A proline lies within one of the target's strands, an unusual place for a residue that has no backbone NH to offer a neighboring strand. Around it spreads a largely hydrophobic surface, bordered by loops that carry aromatic side chains. The target is a DUF3575 domain-containing protein from Mucilaginibacter, possibly a single domain of it, and the binder is a helical minibinder of 82 residues. Every complex described here is a model, and every outcome is computed rather than measured.

Target sequence: MKKSTILLFFLTSFLLFSKRSKAQDYQVAAGLKFAYEYGPSGKYFIDKTDAIEAVIGLRNHGAVFTGLWERHLPLFEVDKLKLYYGFGAHIGAVGDNTNPKFNHTLLLGADGVVGAEYIIPDSPIGISLDLNPRLEFGHGPYFDLSPGIGLKYIFK

Starting binder: DEALRRILERMSPESRKAVTVLLIFLVVMLTIVIRFGGDDDKRDFYREQLREAVEQLKVAKDAVDNPELRKLAEEAIEAASN

Here is the predicted structure of the unmutated complex.
Amino acid sequence: MKKSTILLFFLTSFLLFSKRSKAQDYQVAAGLKFAYEYGPSGKYFIDKTDAIEAVIGLRNHGAVFTGLWERHLPLFEVDKLKLYYGFGAHIGAVGDNTNPKFNHTLLLGADGVVGAEYIIPDSPIGISLDLNPRLEFGHGPYFDLSPGIGLKYIFK
Amino acid sequence: DEALRRILERMSPESRKAVTVLLIFLVVMLTIVIRFGGDDDKRDFYREQLREAVEQLKVAKDAVDNPELRKLAEEAIEAASN
């Protein structure tokens, strides 16, 4: 099989394995996220499977606010391990420049997300790994694909 | 790699599965980022991270008593090699 077909099959397999049970174990978490930008993040579950994640991050002498809707599914029947996927948007500004009089770049665009979250047993700490595809419109249309690591404290 | 093996030996079977799944996800994520993420200055950094993640996954998959998960790990490793 071609490499792209293997990756697609692998992703499809993850989705099929995740359909088994209730997905979330908490309602609120807050912590840090490290990707293209880094900074505080929070996640709030609006129901049993869906959450809103917000990230306030620093990037290239600027700031970006990202908001994501995420659906969570159990993964491989491992307790406290969830797959999540979703979409959202970001807005921000970055000052990257040698001409300070007119130096500013608007960041504005649409985001996708797919990731995995694991709540460490007997601990209020959750870790996550995700992939955040972005369509950026504020500085001419282009595509970005950012991996990220998150570390959050779970409020029960 | 040896540090990871020591940590895995102290973990419960469920935790070993969780670590292995996270490593599979990481390897797949980095492979996708390198292949489709565009040409930026971080490509060499991601390749190095992928190499390390693959080595860790090779160790972790052998600590898991689950043939299907081990096979998925091997497929992810193969996809990452090109």
């Amino acid at each position: 099989m071609k490499k792209s077909t293997i990756l697609l099959f692998f992703l499809t397999s993850f989705l099929l394995f995740s359909k088994r049970s209730k997905a979330q174990d908490y309602q609120v978490a807050a912590g840090l996220k490290f990707a293209y930008e880094y900074g505080p993040s929070g996640k709030y579950f609006i129901d049993k499977t869906d959450a809103i994640e917000a990230v306030i991050g620093l990037r290239n002498h600027g700031a970006v606010f990202t908001g994501l809707w995420e659906r969570h599914l159990p993964l491989f029947e491992v307790d406290k391990l969830k797959l999540y996927y979703g979409f959202g948007a970001h807005i921000g500004a970055v000052g990257d420049n040698t001409n300070p009089k007119f130096n500013h770049t608007l960041l504005l665009g649409a985001d996708g997300v797919v990731g995995a979250e694991y709540i460490i047993p007997d601990s209020p700490i959750g870790i996550s790994l995700d992939l955040n595809p972005r369509l950026e419109f504020g500085h001419g249309p282009y595509f970005d694909l950012s991996p990220g690591i998150g570390l959050k404290y779970i409020f029960k | 790699d040896e540090a990871l093996r020591r940590i895995l030996e102290r973990m419960s079977p469920e935790s070993r599965k969780a670590v292995t799944v996270l490593l599979i996800f990481l390897v797949v994520m980095l492979t996708i980022v390198i292949r489709f993420g565009g040409d930026d200055d971080k490509r060499d950094f991601y390749r190095e991270q992928l190499r390390e993640a693959v080595e860790q996954l090779k160790v972790a998959k052998d600590a898991v008593d689950n043939p299907e998960l081990r096979k998925l790990a091997e497929e992810a490793i193969e996809a990452a090699s090109n």

The binder's second helix lies across the target's strands, from Tyr118 at one end to Leu145 and the proline, Pro147, at the other. Its third helix reaches the target's Tyr36 and Pro147, and its fourth meets the target's Phe76. Replacements are always in the binder, and each mutant is built on and compared with the running best, initially the starting design.

The first mutant changes phenylalanine 25 to serine, in the middle of helix 2, where the ring rests on the target's Gly115, Ala116, Leu129 and Asp130. The result is a large predicted loss, and the model cannot place the binder reliably. Glycine and alanine leave room above a strand for a bulky partner, and a small polar serine probably leaves that space unfilled.

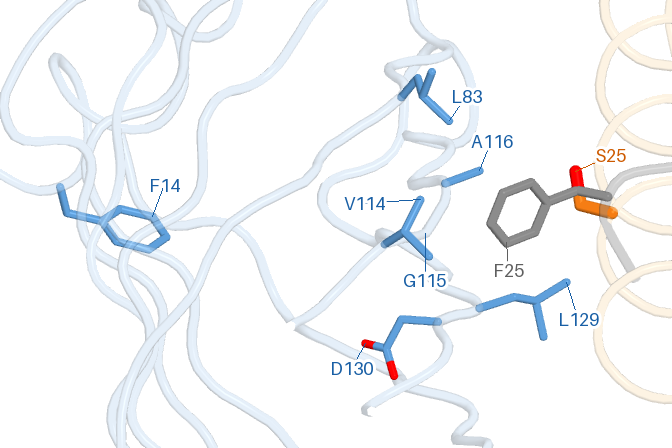
Phenylalanine 25 to serine near the target's Gly115, Ala116 and Leu129, with the old side chain in gray, the new one in orange and target residues in blue. Each close-up shows one of several predicted models, with close polar atoms joined by dashes; a bond that most other predictions lack is treated as absent in the text.

Next, leucine 22 to valine comes with alanine 79 to proline. Leu22 nestles among the target's Leu81, Tyr118 and Leu129, while Ala79 in helix 4 only grazes the target's Leu7. The calculation strongly disfavors the pair and finds no dependable binding mode. Valine has less reach than leucine and proline disrupts helices, so either could be responsible.

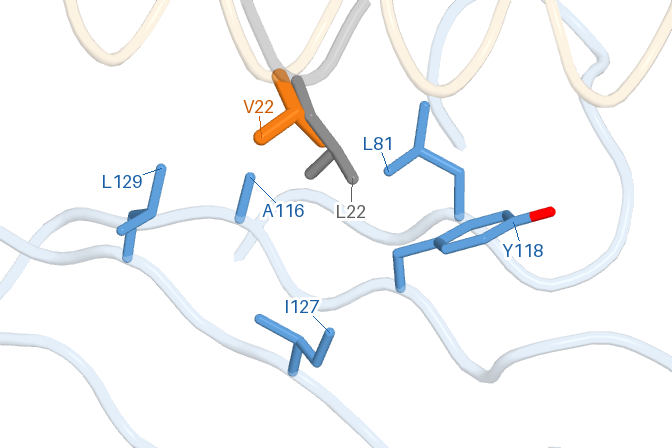
Leucine 22 to valine, with the target's Leu81, Tyr118 and Leu129.

Another mutant combines leucine 22 to arginine, in that same hydrophobic cluster, with valine 28 to threonine, at a helix 2 position that brushes the target's Leu7. Predicted affinity falls sharply, and the docking is uncertain. Burying a charge among leucines is the likelier cost, though the threonine is not tested separately.

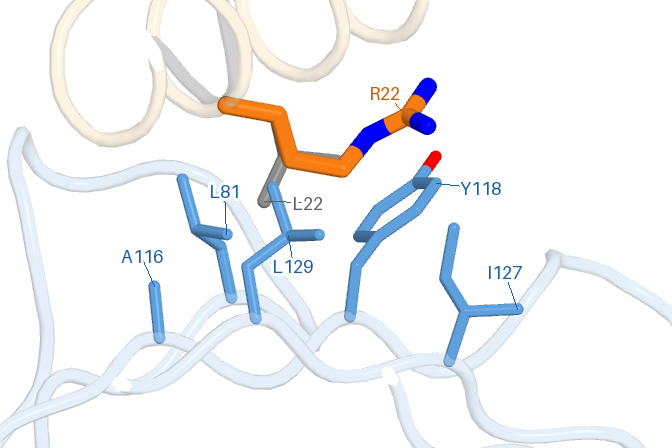
Leucine 22 to arginine, overlaid on the earlier design's pose, near the target's Leu81, Tyr118 and Leu129.

Serine 15 to methionine is paired with methionine 29 to valine, both in helix 2. Ser15 makes glancing contact with the target's Tyr118 and Pro121, and Met29 lies against its Asp130, Leu131 and Pro147. This mutant scores far below the running best, with no settled position on the target. Valine may be too short to reach the strands, or the new methionine may crowd the edge of the site.

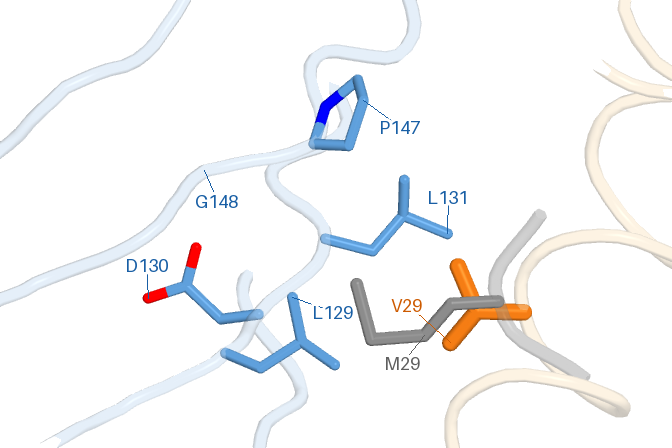
Methionine 29 to valine, with the target's Asp130, Leu131 and Pro147.

Methionine 29 to serine and valine 33 to glutamine alter adjacent helical turns. Both original residues touch the target's Pro147, with Met29 also on Asp130 and Leu131, and Val33 on Leu145. The predicted loss is large, and no trustworthy complex emerges. Polar groups facing this greasy patch would likely shed water without finding hydrogen-bond partners.

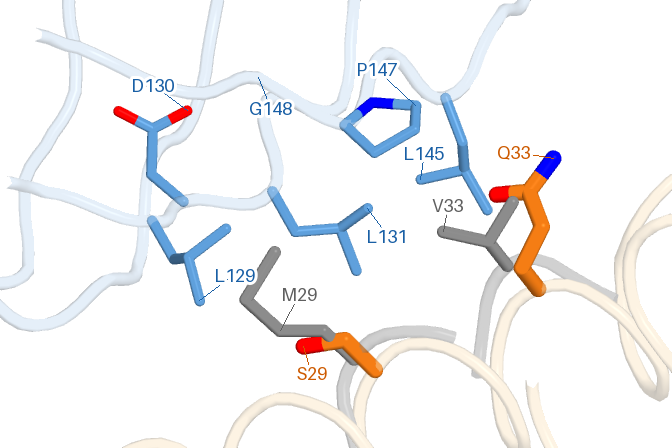
Methionine 29 to serine and valine 33 to glutamine, near the target's Leu131, Leu145 and Pro147.

Phenylalanine 25 to arginine returns to the ring over the target's Gly115, Ala116 and Leu129. It is heavily disfavored by the calculation, which leaves the binder's placement in doubt. Since arginine is large and fares as poorly as serine, the position appears to need nonpolar character as well as volume.

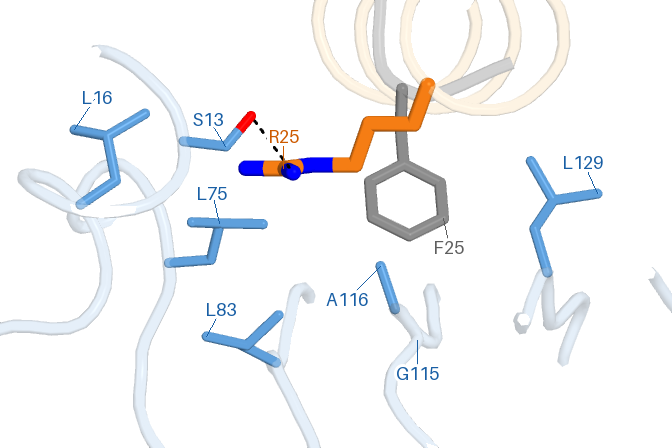
Phenylalanine 25 to arginine, with the target's Leu75, Leu83, Ala116 and Leu129.

Valine 21 to tyrosine affects the helix 2 residue that meets the target's Leu75, Phe76 and Leu81. Predicted affinity is essentially unchanged, and the starting design remains the running best. The tyrosine lies against the target's Phe76, Val78 and Leu81 and hydrogen bonds to Glu77. However, it gives up Leu75, and the binder's Leu69 and Leu72 lose Phe76, so the new contacts seem only to offset the old.

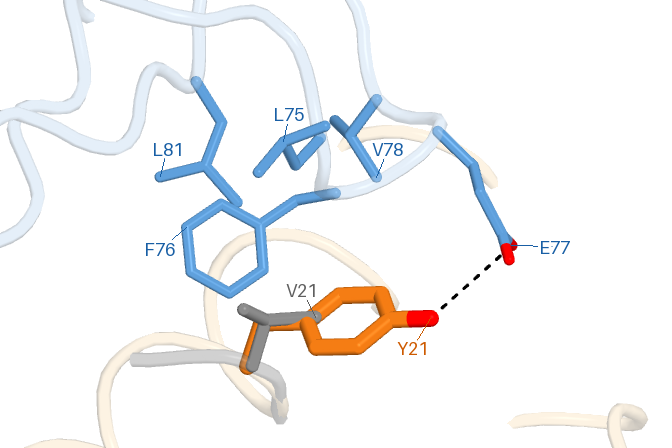
Valine 21 to tyrosine, with the target's Leu75, Phe76, Glu77, Val78 and Leu81.

In helix 3, tyrosine 46 to glutamine replaces a ring that sits on the target's Pro147. The mutant scores far below the running best and has no reliable pose. Aromatic faces stack well against proline rings, an interaction that a flexible amide probably cannot reproduce.

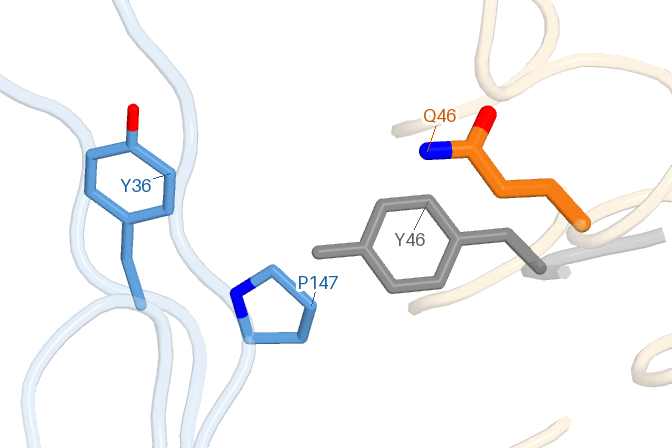
Tyrosine 46 to glutamine, near the target's Tyr36 and Pro147.

Serine 15 to threonine now accompanies methionine 29 to phenylalanine. The serine skims the target's Tyr118 and Pro121, and the methionine covers Asp130, Leu131 and Pro147. This is a predicted gain, and the mutant becomes the running best. Thr15 presses against the target's Tyr118 and hydrogen bonds to it, while Phe29 spreads over Val114, Gly115, Leu129, Asp130 and Leu131. The binder shifts: its Phe25 trades the target's Leu129 for Leu75 and Leu83, and its Leu22 leaves Leu81. A broad ring plausibly covers these strands better than methionine, valine or serine, but the credit belongs to the pair.

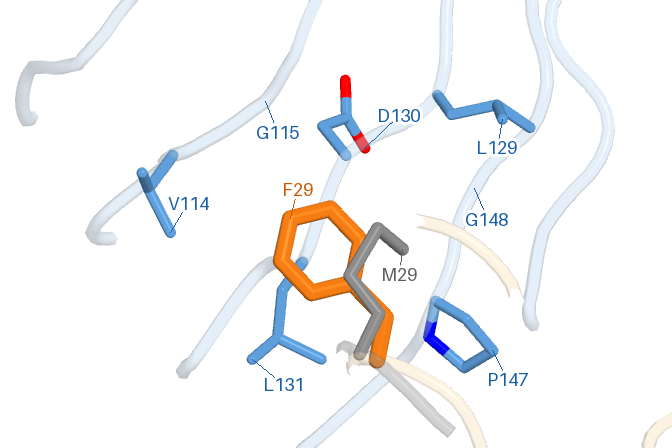
Methionine 29 to phenylalanine, with the target's Val114, Gly115, Leu129, Asp130 and Leu131.

Glycine 38 to histidine and aspartate 39 to histidine fall in the loop after helix 2, where neither original residue has a lasting target contact. Predicted affinity drops steeply, and the model finds no convincing arrangement. Lost contacts cannot explain this. Glycine may permit a backbone turn that histidine resists.

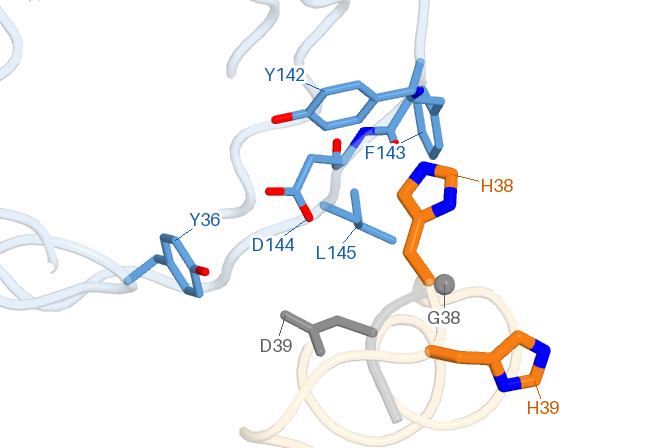
Glycine 38 to histidine and aspartate 39 to histidine, overlaid on the earlier design's pose, near the target's Tyr36, Phe143, Asp144 and Leu145.

The next mutant carries phenylalanine 25 to tryptophan and leucine 30 to phenylalanine. Phe25 now sits among the target's Leu75, Leu83 and Ala116, and Leu30 just reaches Pro147. The calculation disfavors it by a wide margin and yields no secure pose. Tryptophan may overfill the space that phenylalanine occupies, although the extra bulk at position 30 could also interfere.

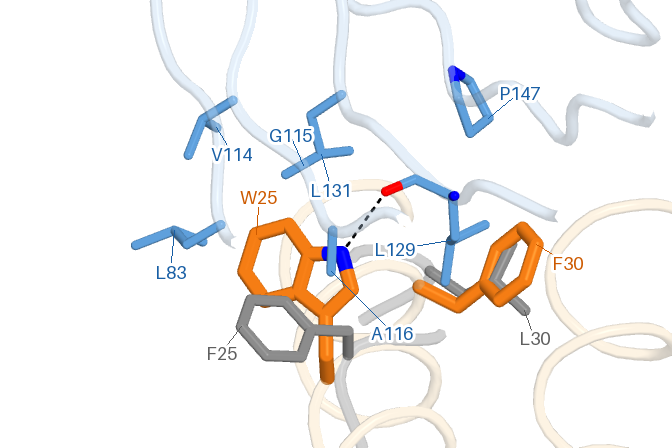
Phenylalanine 25 to tryptophan and leucine 30 to phenylalanine, near the target's Leu83, Ala116, Leu129 and Pro147.

Alanine 18 to leucine enlarges a helix 2 side chain whose methyl group meets the target's Tyr118. A large predicted loss follows, with the binder's position unresolved. The helix probably passes too close to the target here to admit a leucine, however suitable its chemistry.

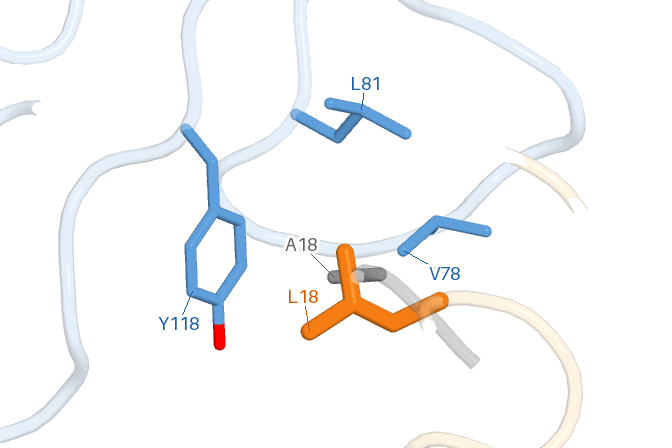
Alanine 18 to leucine, with the target's Val78, Leu81 and Tyr118.

Leucine 26 to tryptophan is combined with aspartate 39 to histidine. Leu26 in helix 2 touches the target's Leu129, and Asp39 has no regular partner. The mutant scores above the running best and takes its place. Trp26 keeps Leu129 and extends to the target's Pro147 and Ile149, while His39 lies against Asp144 and hydrogen bonds to it. The pose moves again, bringing the binder's Ala18 onto the target's Leu81. Wider hydrophobic coverage and the removal of a negative charge near Asp144 could both contribute. Histidine is evidently acceptable at 39 here, which casts suspicion on position 38 in the earlier double-histidine mutant.

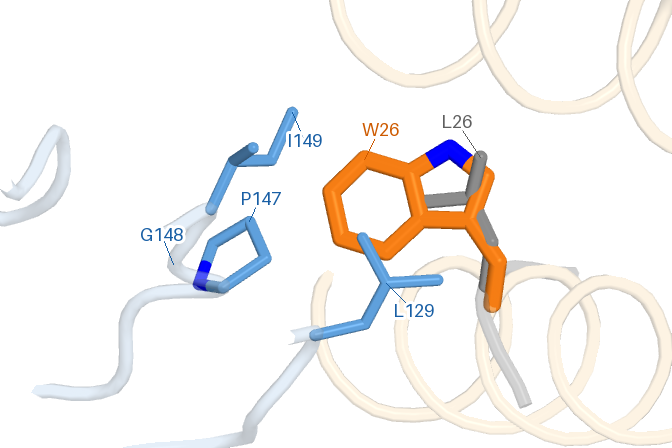
Leucine 26 to tryptophan, with the target's Leu129, Pro147, Gly148 and Ile149.

Aspartate 1 to serine comes with valine 33 to alanine. The terminal aspartate makes no consistent target contact, whereas Val33 rests on the target's Leu145 and Pro147. Predicted affinity rises, and both replacements are carried forward. Ser1 likewise has no steady partner, and Ala33 retains only Pro147. Elsewhere, the binder's Trp26 adds the target's Gly148, and its Lys42 regains Tyr36. A smaller side chain at 33 may let the helix settle closer, though its effect is not isolated.

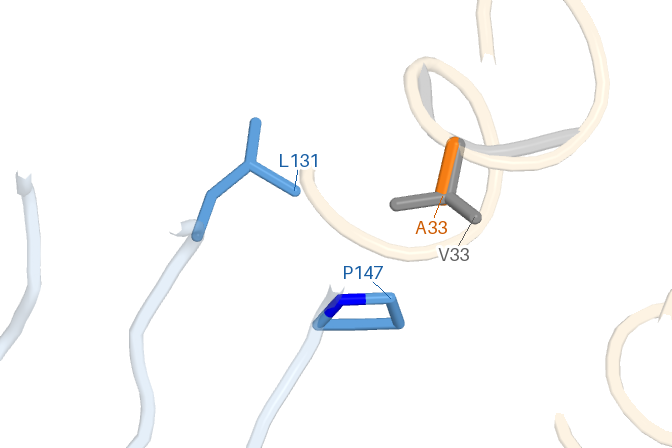
Valine 33 to alanine, with the old binder overlaid on the new pose, near the target's Leu131 and Pro147.

Lysine 42 to methionine changes the helix 3 residue lying along the target's Tyr36. The calculation favors it, making this the new running best. Met42 keeps Tyr36, and the binder's Asp41 now hydrogen bonds to that tyrosine. The target's Leu145 gains packing from the binder's Ile32 and a backbone-to-backbone hydrogen bond with its Gly37. Methionine offers a long flexible chain without lysine's charge, which likely suits the aromatic ring and lets the nearby loop draw in.

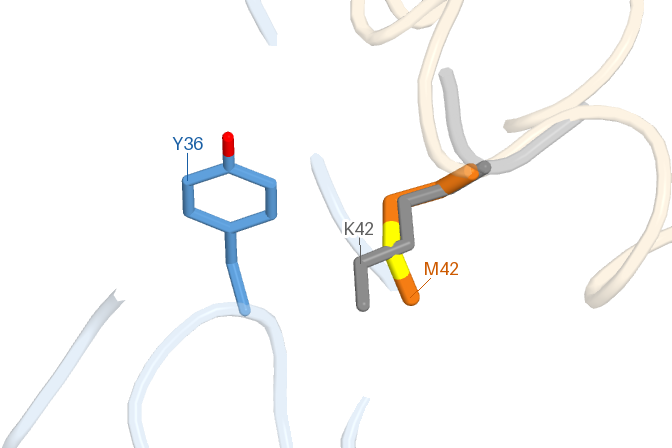
Lysine 42 to methionine, beside the target's Tyr36.

Threonine 15 to valine is tried with lysine 17 to leucine. Thr15 touches and hydrogen bonds to the target's Tyr118, and Lys17 leans on Val78. The mutant scores about level with the running best, and neither replacement is kept. Val15 moves to the target's Pro121, while Leu17 stays on Val78. The hydrogen bond to Tyr118 thus seems dispensable, or else the added nonpolar surface compensates for it.

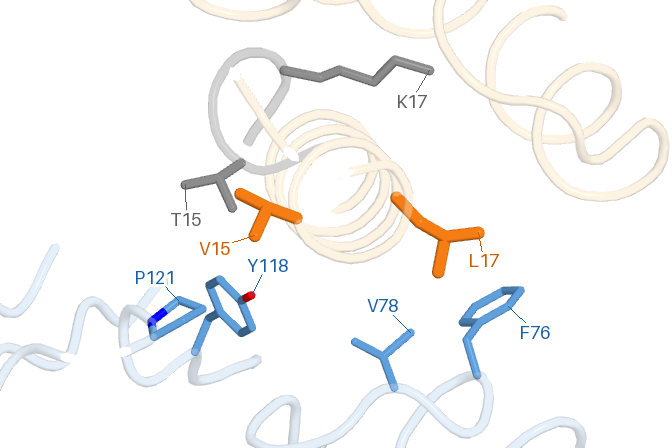
Threonine 15 to valine and lysine 17 to leucine, with the target's Val78, Tyr118 and Pro121.

The best design overall is the one that introduces Met42, and it also carries Ser1, Thr15, Trp26, Phe29, Ala33 and His39. It scores far above the starting design, and its interface is modeled with confidence.

Final binder: SEALRRILERMSPETRKAVTVLLIFWVVFLTIAIRFGGHDDMRDFYREQLREAVEQLKVAKDAVDNPELRKLAEEAIEAASN

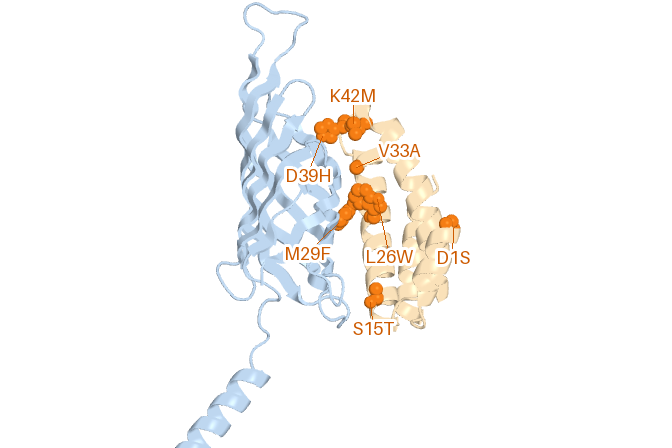
The whole final complex, with the target in pale blue, the binder in pale orange and the side chains that differ from the start as orange spheres.

For this target, the predictions favor a hydrophobic helix laid closely across the strands. Its core is the binder's Leu22 on the target's Tyr118 and Leu129, Phe25 on Leu75, Leu83 and Ala116, Trp26 on Pro147 through Ile149, and Phe29 on Val114 and Leu129 through Leu131. Small side chains suit the flanks, with alanine at 18 and, less certainly, at 33. Beyond the helix, the binder's Tyr46 supplies a ring for the target's Pro147, and its nonpolar Met42 suits Tyr36. Polar contacts belong at the rim, where the binder's Thr15, Gly37, His39 and Asp41 meet the target's Tyr118, Leu145, Asp144 and Tyr36, respectively. Binder positions 15, 17 and 21 allow some variation.

The calculations argue against serine or arginine at binder position 25, leucine at 18 and glutamine at 46. On the weaker evidence of paired replacements, they also discourage shorter or charged residues at 22, small ones at 29, glutamine at 33, tryptophan at 25, and giving up the glycine at 38.